# Designing a minibinder against a thioredoxin domain-containing protein from Pseudomonadota

Target sequence: MALMYTPDEKQNLKAPHFENLLGTDGEKYNLQKVQKESGFLVMFICNHCPYVKGIMDRLPQTMEKLQKMGFGVIAINSNDAIEYEEDNFDNMVTFAKNNKFTFPYVVDEKNIVADQYEAICTPDFFLFNADGNLEYRGRLDSSGKNPASEETVPELLNAAQEIAIGGSFSGKQIPSMGCSIKRSHSDSD

Starting binder: QTPNERIIRVLQAKMAVQMARGFKHFNLNDASSDGRKMKRYMAEALDAKRKYRALLAQVRAVRAQ

This is the structural model for those sequences.
Amino acid sequence: MALMYTPDEKQNLKAPHFENLLGTDGEKYNLQKVQKESGFLVMFICNHCPYVKGIMDRLPQTMEKLQKMGFGVIAINSNDAIEYEEDNFDNMVTFAKNNKFTFPYVVDEKNIVADQYEAICTPDFFLFNADGNLEYRGRLDSSGKNPASEETVPELLNAAQEIAIGGSFSGKQIPSMGCSIKRSHSDSD
Amino acid sequence: QTPNERIIRVLQAKMAVQMARGFKHFNLNDASSDGRKMKRYMAEALDAKRKYRALLAQVRAVRAQ
Repeated sequence: MALMYTPDEKQNLKAPHFENLLGTDGEKYNLQKVQKESGFLVMFICNHCPYVKGIMDRLPQTMEKLQKMGFGVIAINSNDAIEYEEDNFDNMVTFAKNNKFTFPYVVDEKNIVADQYEAICTPDFFLFNADGNLEYRGRLDSSGKNPASEETVPELLNAAQEIAIGGSFSGKQIPSMGCSIKRSHSDSD
Repeated sequence: QTPNERIIRVLQAKMAVQMARGFKHFNLNDASSDGRKMKRYMAEALDAKRKYRALLAQVRAVRAQ
């Protein structure tokens, strides 16, 4: 398991397009379905990373709060499910069900979407405004993979509130830390 | 400071008030389990959004002069 940190510098990114991503609910998703009035969150997660599991006590609830504020939400598993069977589709279905996801959880085969977003690890959160511009890329909150407490600062939620009200985020983003995305091998490349 | 800079400062101060009001009511909504209060808090947050965005448009109009 390789430990990675997302960039701490703000970046200019217009949300890369994606289409036909299969979700655990049997539906296909594209970027347009995720775009909502306040903006949208694209997150890269997997089923087995300790840094993903360590935030499951609060991640689904945070996403519900974003959805209430008018954000779309989508979770993407980009890991190689052939080598890492824990990330196969059946296990994604179980993971989404057990954690009561209210948002799509989709497969990114061959890392195509992860490469377009330049996603580095799981979890990796990309929070876009209504115009599709990246406004926050950072961790969920100040507890990281540890249990939340009264002192936990909900940094992603706070950024989402600012974006919902004003259309942008001007604060400091704190890097997310997690396991490297498990890349697929290409026979022709 | 110029007259336009003074106008922008006043508008930005009003924007800060609406940002704080929006945060307050989003947080009250999150903390509530009473559906009537939740609906009221969300309505207050959305009103703060509308007022913030109107003030921002005024700032942009002054800067375009």

All structures and binding outcomes here are predictions from modeled interfaces, not measurements.

## F26W/R60D

Problem: The reference, meaning the best design so far, is initially the starting binder. Its F26, in helix 1, rests against target M69, Q161, A164 and I165; R60, in helix 2, makes no lasting contact. Is F26W/R60D predicted to strengthen or weaken binding?

Solution: Predicted to weaken it. Of its old partners, position 26 keeps only target M69, adding K65, while D60 stays unengaged. The binder shifts, and its M19 and F23 lose target E162 while finding other contacts. Tryptophan may be too bulky here, though neither substitution is tested alone.

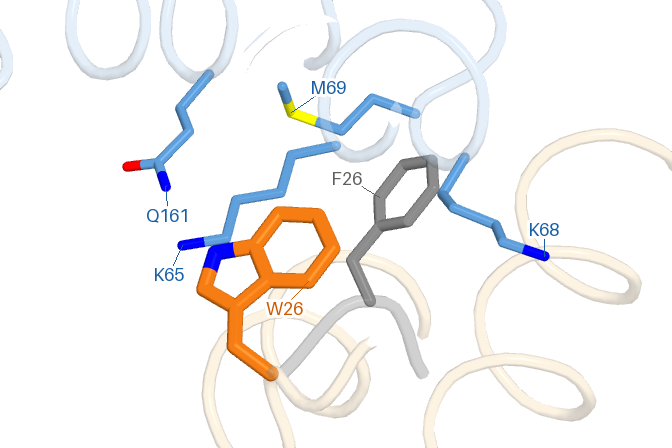
F26W near target K65, K68, M69 and Q161, with the old binder laid onto the new pose (old side chain gray, new orange, target residues blue). Throughout, dashed lines are the polar contacts of just the one model drawn; only those that persist from model to model count as bonds in the text.

## M38Y/R53D

Problem: In binder helix 2, M38 grazes target K68, and R53 hydrogen-bonds to the backbone of target A164 and I165. Which is predicted to bind more strongly, M38Y/R53D or the reference?

Solution: The reference, by far. The mutant cannot be placed reliably. Arginine can donate hydrogen bonds to carbonyls at the end of a target helix, which aspartate probably cannot replace; M38Y may also contribute.

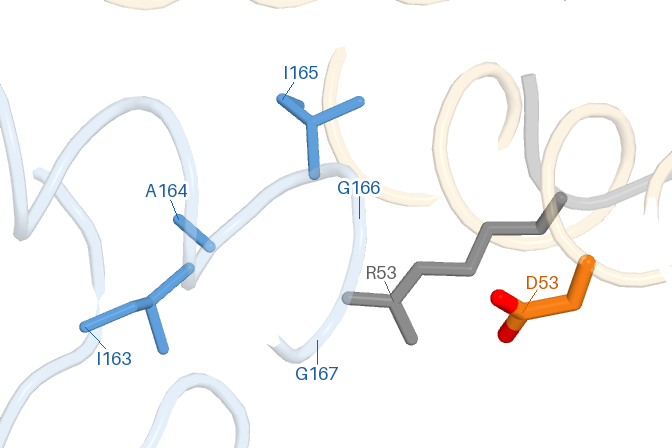
R53D beside target I163 through G167.

## Y52R/R53I

Problem: Binder Y52 lies against target I165 and G166, next to R53 and its backbone hydrogen bonds. Indicate whether Y52R/R53I raises, lowers or preserves predicted binding.

Solution: It lowers it sharply. The binder adopts a different pose, with R52 forming a salt bridge to target E37 and hydrogen bonds to S38 and the M69 backbone. I53 touches target E37. These contacts apparently cannot compensate for the lost grip on the target's helix end.

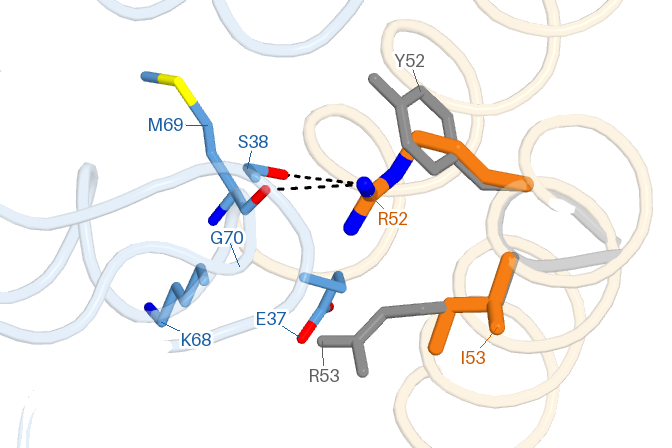
Y52R/R53I near target E37, S38 and M69, with the old binder laid onto the new pose.

## M42E/Y52E

Problem: In binder helix 2, M42 brushes target K68, while Y52 covers target I165 and G166. Should M42E/Y52E strengthen or weaken binding?

Solution: It is predicted to weaken it greatly, and no dependable complex emerges. Charged glutamate is probably a poor substitute for a ring over this nonpolar patch, although M42E could share the blame.

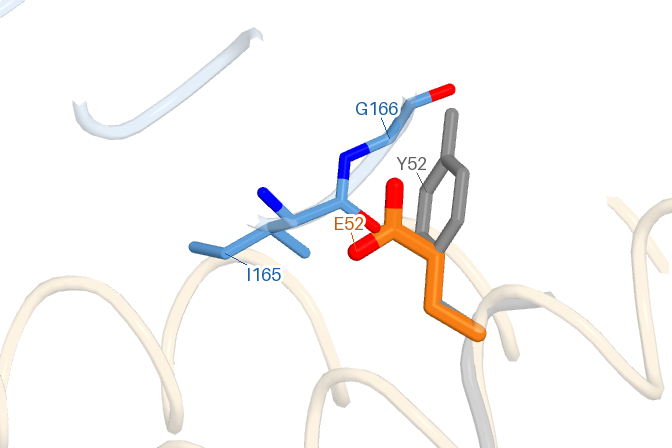
Y52E by target I165 and G166, with the mutant laid onto the earlier pose.

## R40Y

Problem: R40, in binder helix 2, has no persistent partner on the target. Rank R40Y against the reference for predicted binding.

Solution: They look equivalent, so the reference stays. Y40 also makes no lasting contact, which likely explains why trading a charge for a ring matters so little.

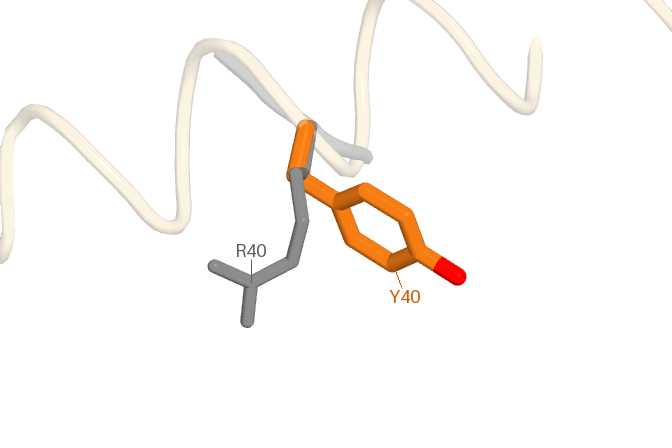
R40Y, with no target residue close enough to draw.

## F23T/K49V

Problem: F23, in binder helix 1, touches target N158, Q161, E162 and I165. K49, in helix 2, forms a salt bridge with target E37 and leans on I165. Does F23T/K49V raise, lower or preserve predicted binding?

Solution: It lowers it steeply, leaving the pose uncertain. Valine cannot form the salt bridge, and both new residues are short and favor helices only weakly. Either substitution could be responsible.

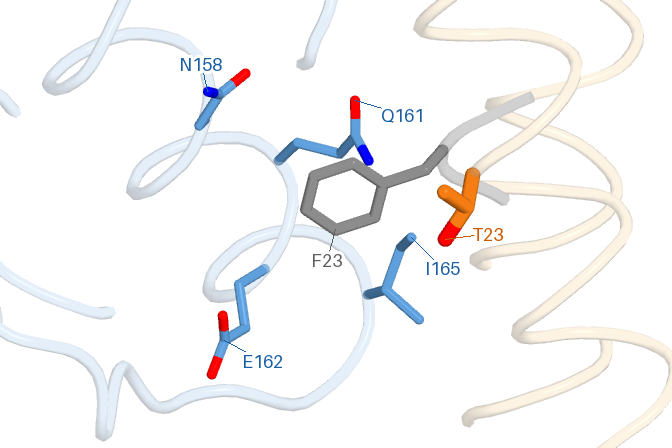
F23T facing target N158, Q161, E162 and I165.

## G22N

Problem: G22, in binder helix 1, makes only glancing contact with target I165. Is G22N expected to strengthen or weaken binding?

Solution: Expected to weaken it severely; the model finds no convincing placement. Glycine's lack of a side chain probably lets the helix approach target I165 closely, leaving no room for asparagine.

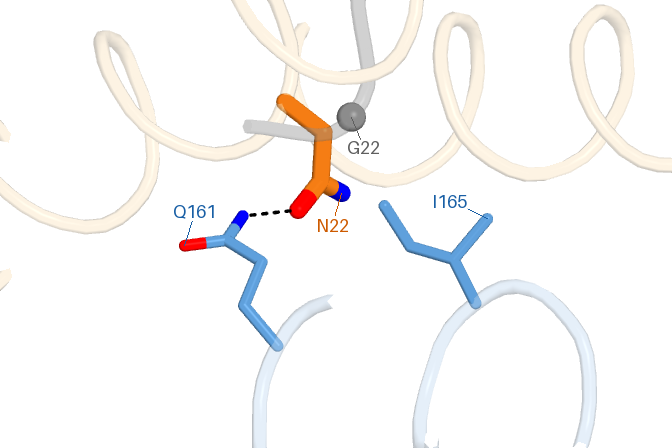
G22N near target Q161 and I165.

## F23I/A45Y

Problem: Binder F23 spans target N158, Q161, E162 and I165, while A45, in helix 2, has no regular contact. Which should bind more strongly, F23I/A45Y or the reference?

Solution: The reference is predicted to be far stronger, and the mutant's position is unresolved. Tyrosine might crowd a space that suits alanine, but this pair cannot separate that from the effect of F23I.

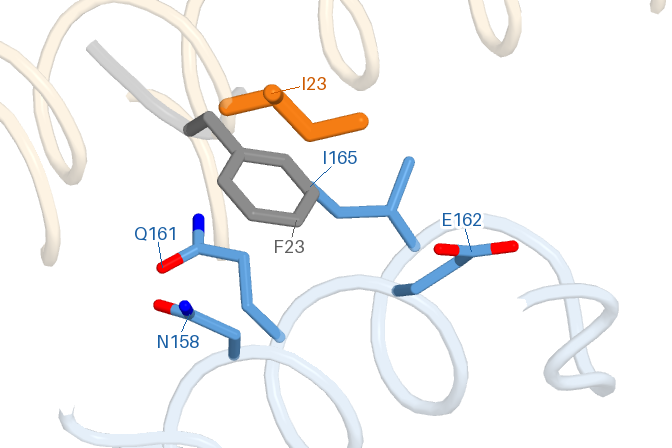
F23I opposite target N158, Q161, E162 and I165.

## M19H/M38W

Problem: M19, in binder helix 1, nestles against target E162 and I165; binder M38 skims target K68. Indicate whether M19H/M38W raises, lowers or preserves predicted binding.

Solution: It lowers it heavily, with no trustworthy pose. Rigid, polar histidine may fit target I165 less well than flexible methionine does, though the bulk of W38 could matter too.

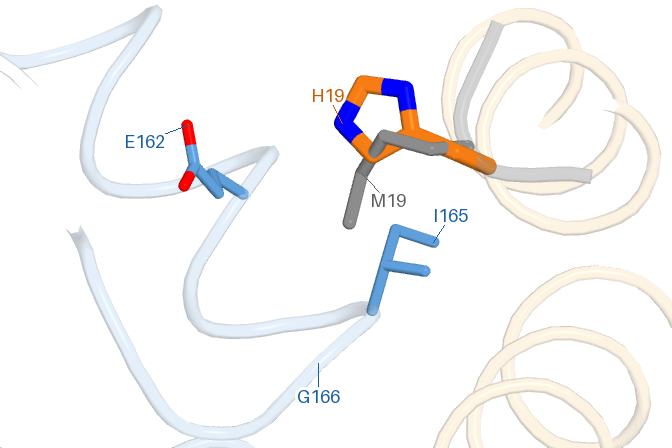
M19H beside target E162, I165 and G166.

## D30Y/Y52V

Problem: D30, in binder helix 1, touches target K65, and binder Y52 sits over target I165 and G166. Is D30Y/Y52V predicted to strengthen or weaken binding?

Solution: Predicted to weaken it greatly, and the complex is poorly defined. Valine may be too short to cover the patch, and D30Y removes a negative charge near a target lysine. Their separate effects are unknown.

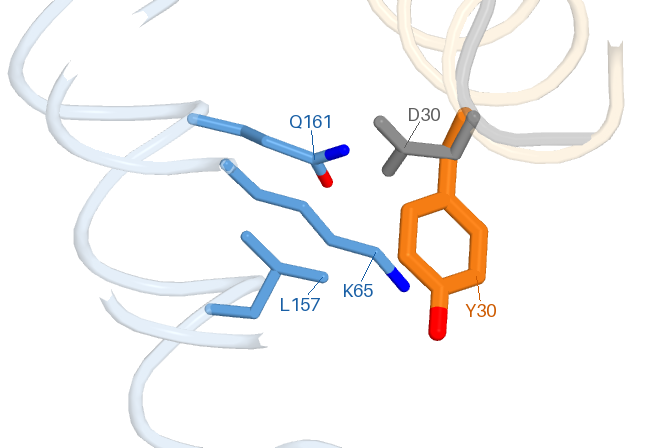
D30Y near target K65, L157 and Q161, with the mutant laid onto the earlier pose.

## M19W

Problem: Binder M19 contacts target E162 and I165. Rank M19W against the reference for predicted binding.

Solution: The reference comes out far ahead, and the mutant has no reliable docking position. This single substitution suggests that being hydrophobic is not enough here: the side chain probably also needs methionine's slender shape.

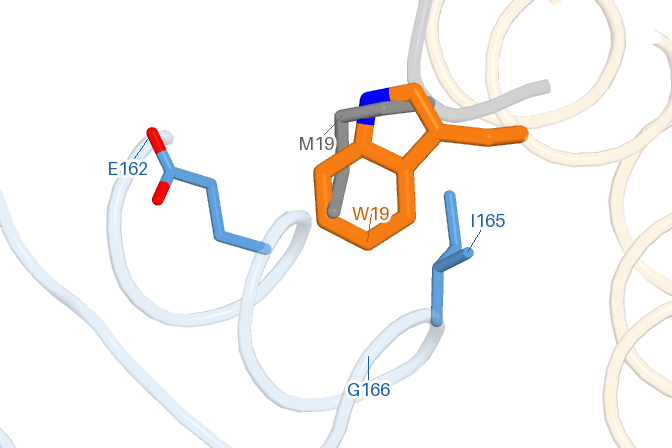
M19W next to target E162, I165 and G166.

## N29Y/R36E

Problem: N29, in binder helix 1, only just reaches target K68; R36, in helix 2, has no stable contact. Does N29Y/R36E raise, lower or preserve predicted binding?

Solution: It raises it, and this mutant becomes the reference. Y29 settles against target K68, plausibly because a ring pairs well with lysine's long chain. E36 stays unengaged, but an indirect contribution cannot be excluded.

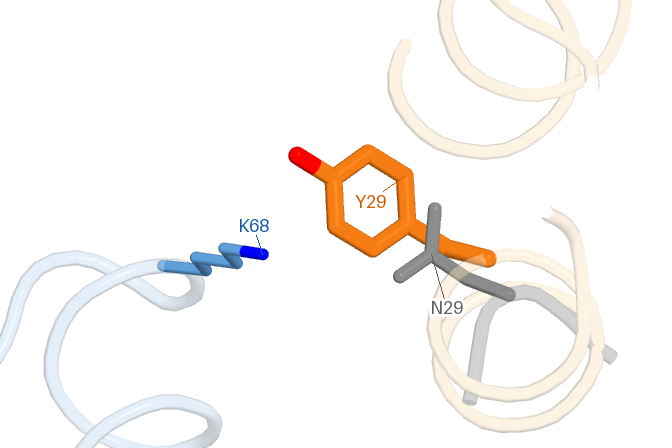
N29Y beside target K68.

## F26L/N27Q

Problem: Binder F26 meets target M69, Q161, A164 and I165, and neighboring N27 hydrogen-bonds to target Q161. Should F26L/N27Q strengthen or weaken binding?

Solution: It is predicted to weaken it. L26 loses target A164, and Q27 merely brushes target N158 and Q161. Binder D30 takes up a hydrogen bond to Q161, but binder F23 loses target E162 and I165. These conservative substitutions together seem to loosen a close fit.

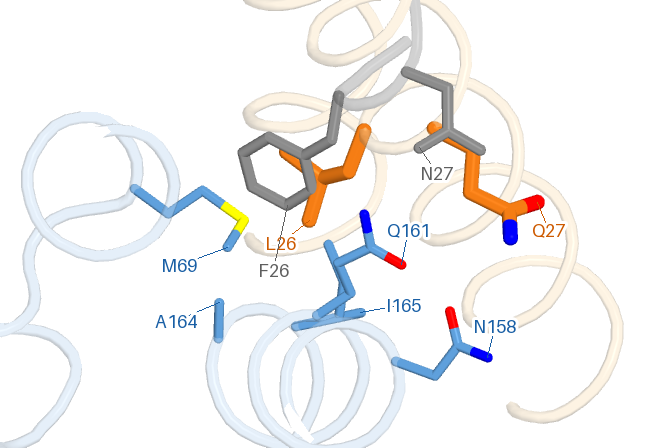
F26L/N27Q among target M69, N158, Q161, A164 and I165.

## F23K

Problem: Binder F23 lies along target N158, Q161, E162 and I165, a largely polar group. Which is predicted to bind more strongly, F23K or the reference?

Solution: The mutant appears far stronger and becomes the reference, retaining N29Y/R36E. K23 concentrates on target E162, lying against it and forming a salt bridge. Lysine complements that charge, but removing a bulky ring from polar surroundings may also explain the gain.

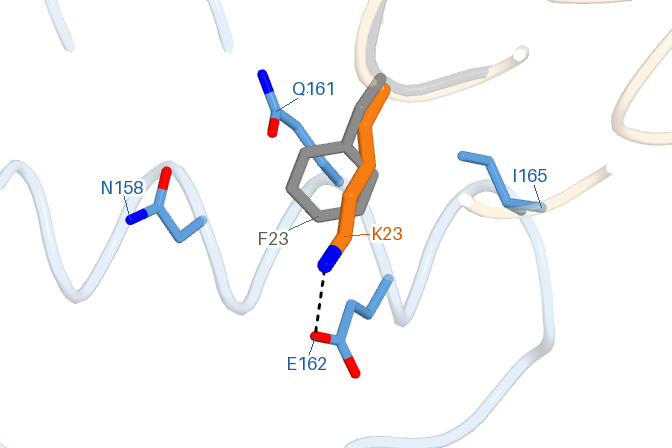
F23K near target N158, Q161, E162 and I165.

## K23I

Problem: Binder K23 touches target E162 and pairs with its charge. Indicate whether K23I raises, lowers or preserves predicted binding.

Solution: It roughly preserves it, and the reference keeps K23. I23 contacts target Q161 instead, so the salt bridge looks dispensable and the earlier gain may owe more to removing phenylalanine. This also casts suspicion on A45Y in F23I/A45Y, although that mutant lacked N29Y/R36E.

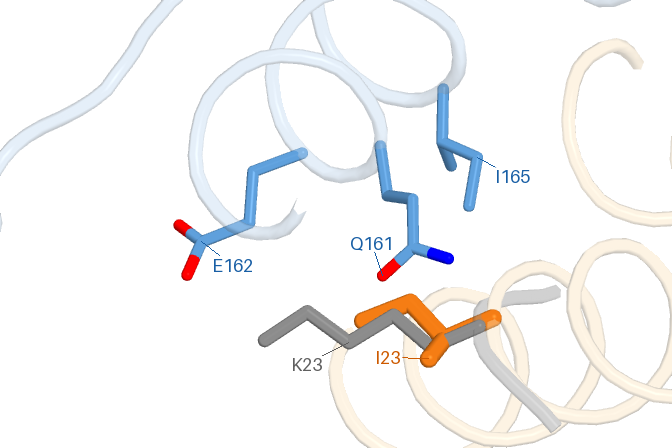
K23I near target Q161, E162 and I165.

## M19L/K49A

Problem: Binder M19 touches target E162 and I165, while binder K49 bridges to target E37 and also touches I165. Is M19L/K49A predicted to strengthen or weaken binding?

Solution: Predicted to weaken it greatly. Both new residues keep only target I165. Binder R50 takes over the E37 salt bridge and binder M42 meets target M69, but binder K23 loses target E162 and binder N27 loses its hydrogen bond. The shorter side chains probably unsettle the wider interface, though neither is isolated.

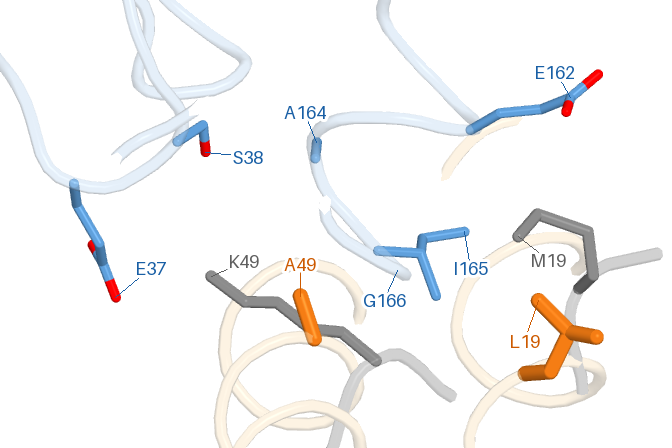
M19L/K49A near target E37, S38, E162, A164, I165 and G166.

## What the target wants

The best design carries F23K/N29Y/R36E. It is predicted to bind far more strongly than the starting binder, with a confidently modeled interface.

Final binder: QTPNERIIRVLQAKMAVQMARGKKHFNLYDASSDGEKMKRYMAEALDAKRKYRALLAQVRAVRAQ

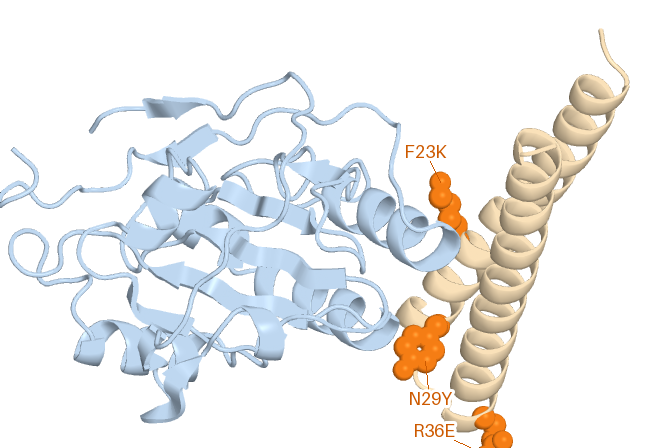
The final complex, with the target pale blue, the binder pale orange and the side chains that differ from the start as orange spheres.

The predictions favor surrounding target I165 with binder M19, F26, K49 and Y52: a flexible hydrophobic chain at 19, moderately sized rings at 26 and 52, and a long positive chain at 49 that also reaches target E37. They favor glycine at binder 22, and lysine or isoleucine over phenylalanine at 23.

Around this core, the preferred binder has R53 hydrogen-bonding to the target backbone at A164 and I165, N27 hydrogen-bonding to target Q161, D30 by target K65, and Y29 against target K68. Many of these preferences rest on paired substitutions and remain tentative.

The clearest things to avoid in the binder are asparagine at 22 and tryptophan at 19. The predictions also discourage replacing K49, Y52 or R53, since every mutant that does so fares far worse.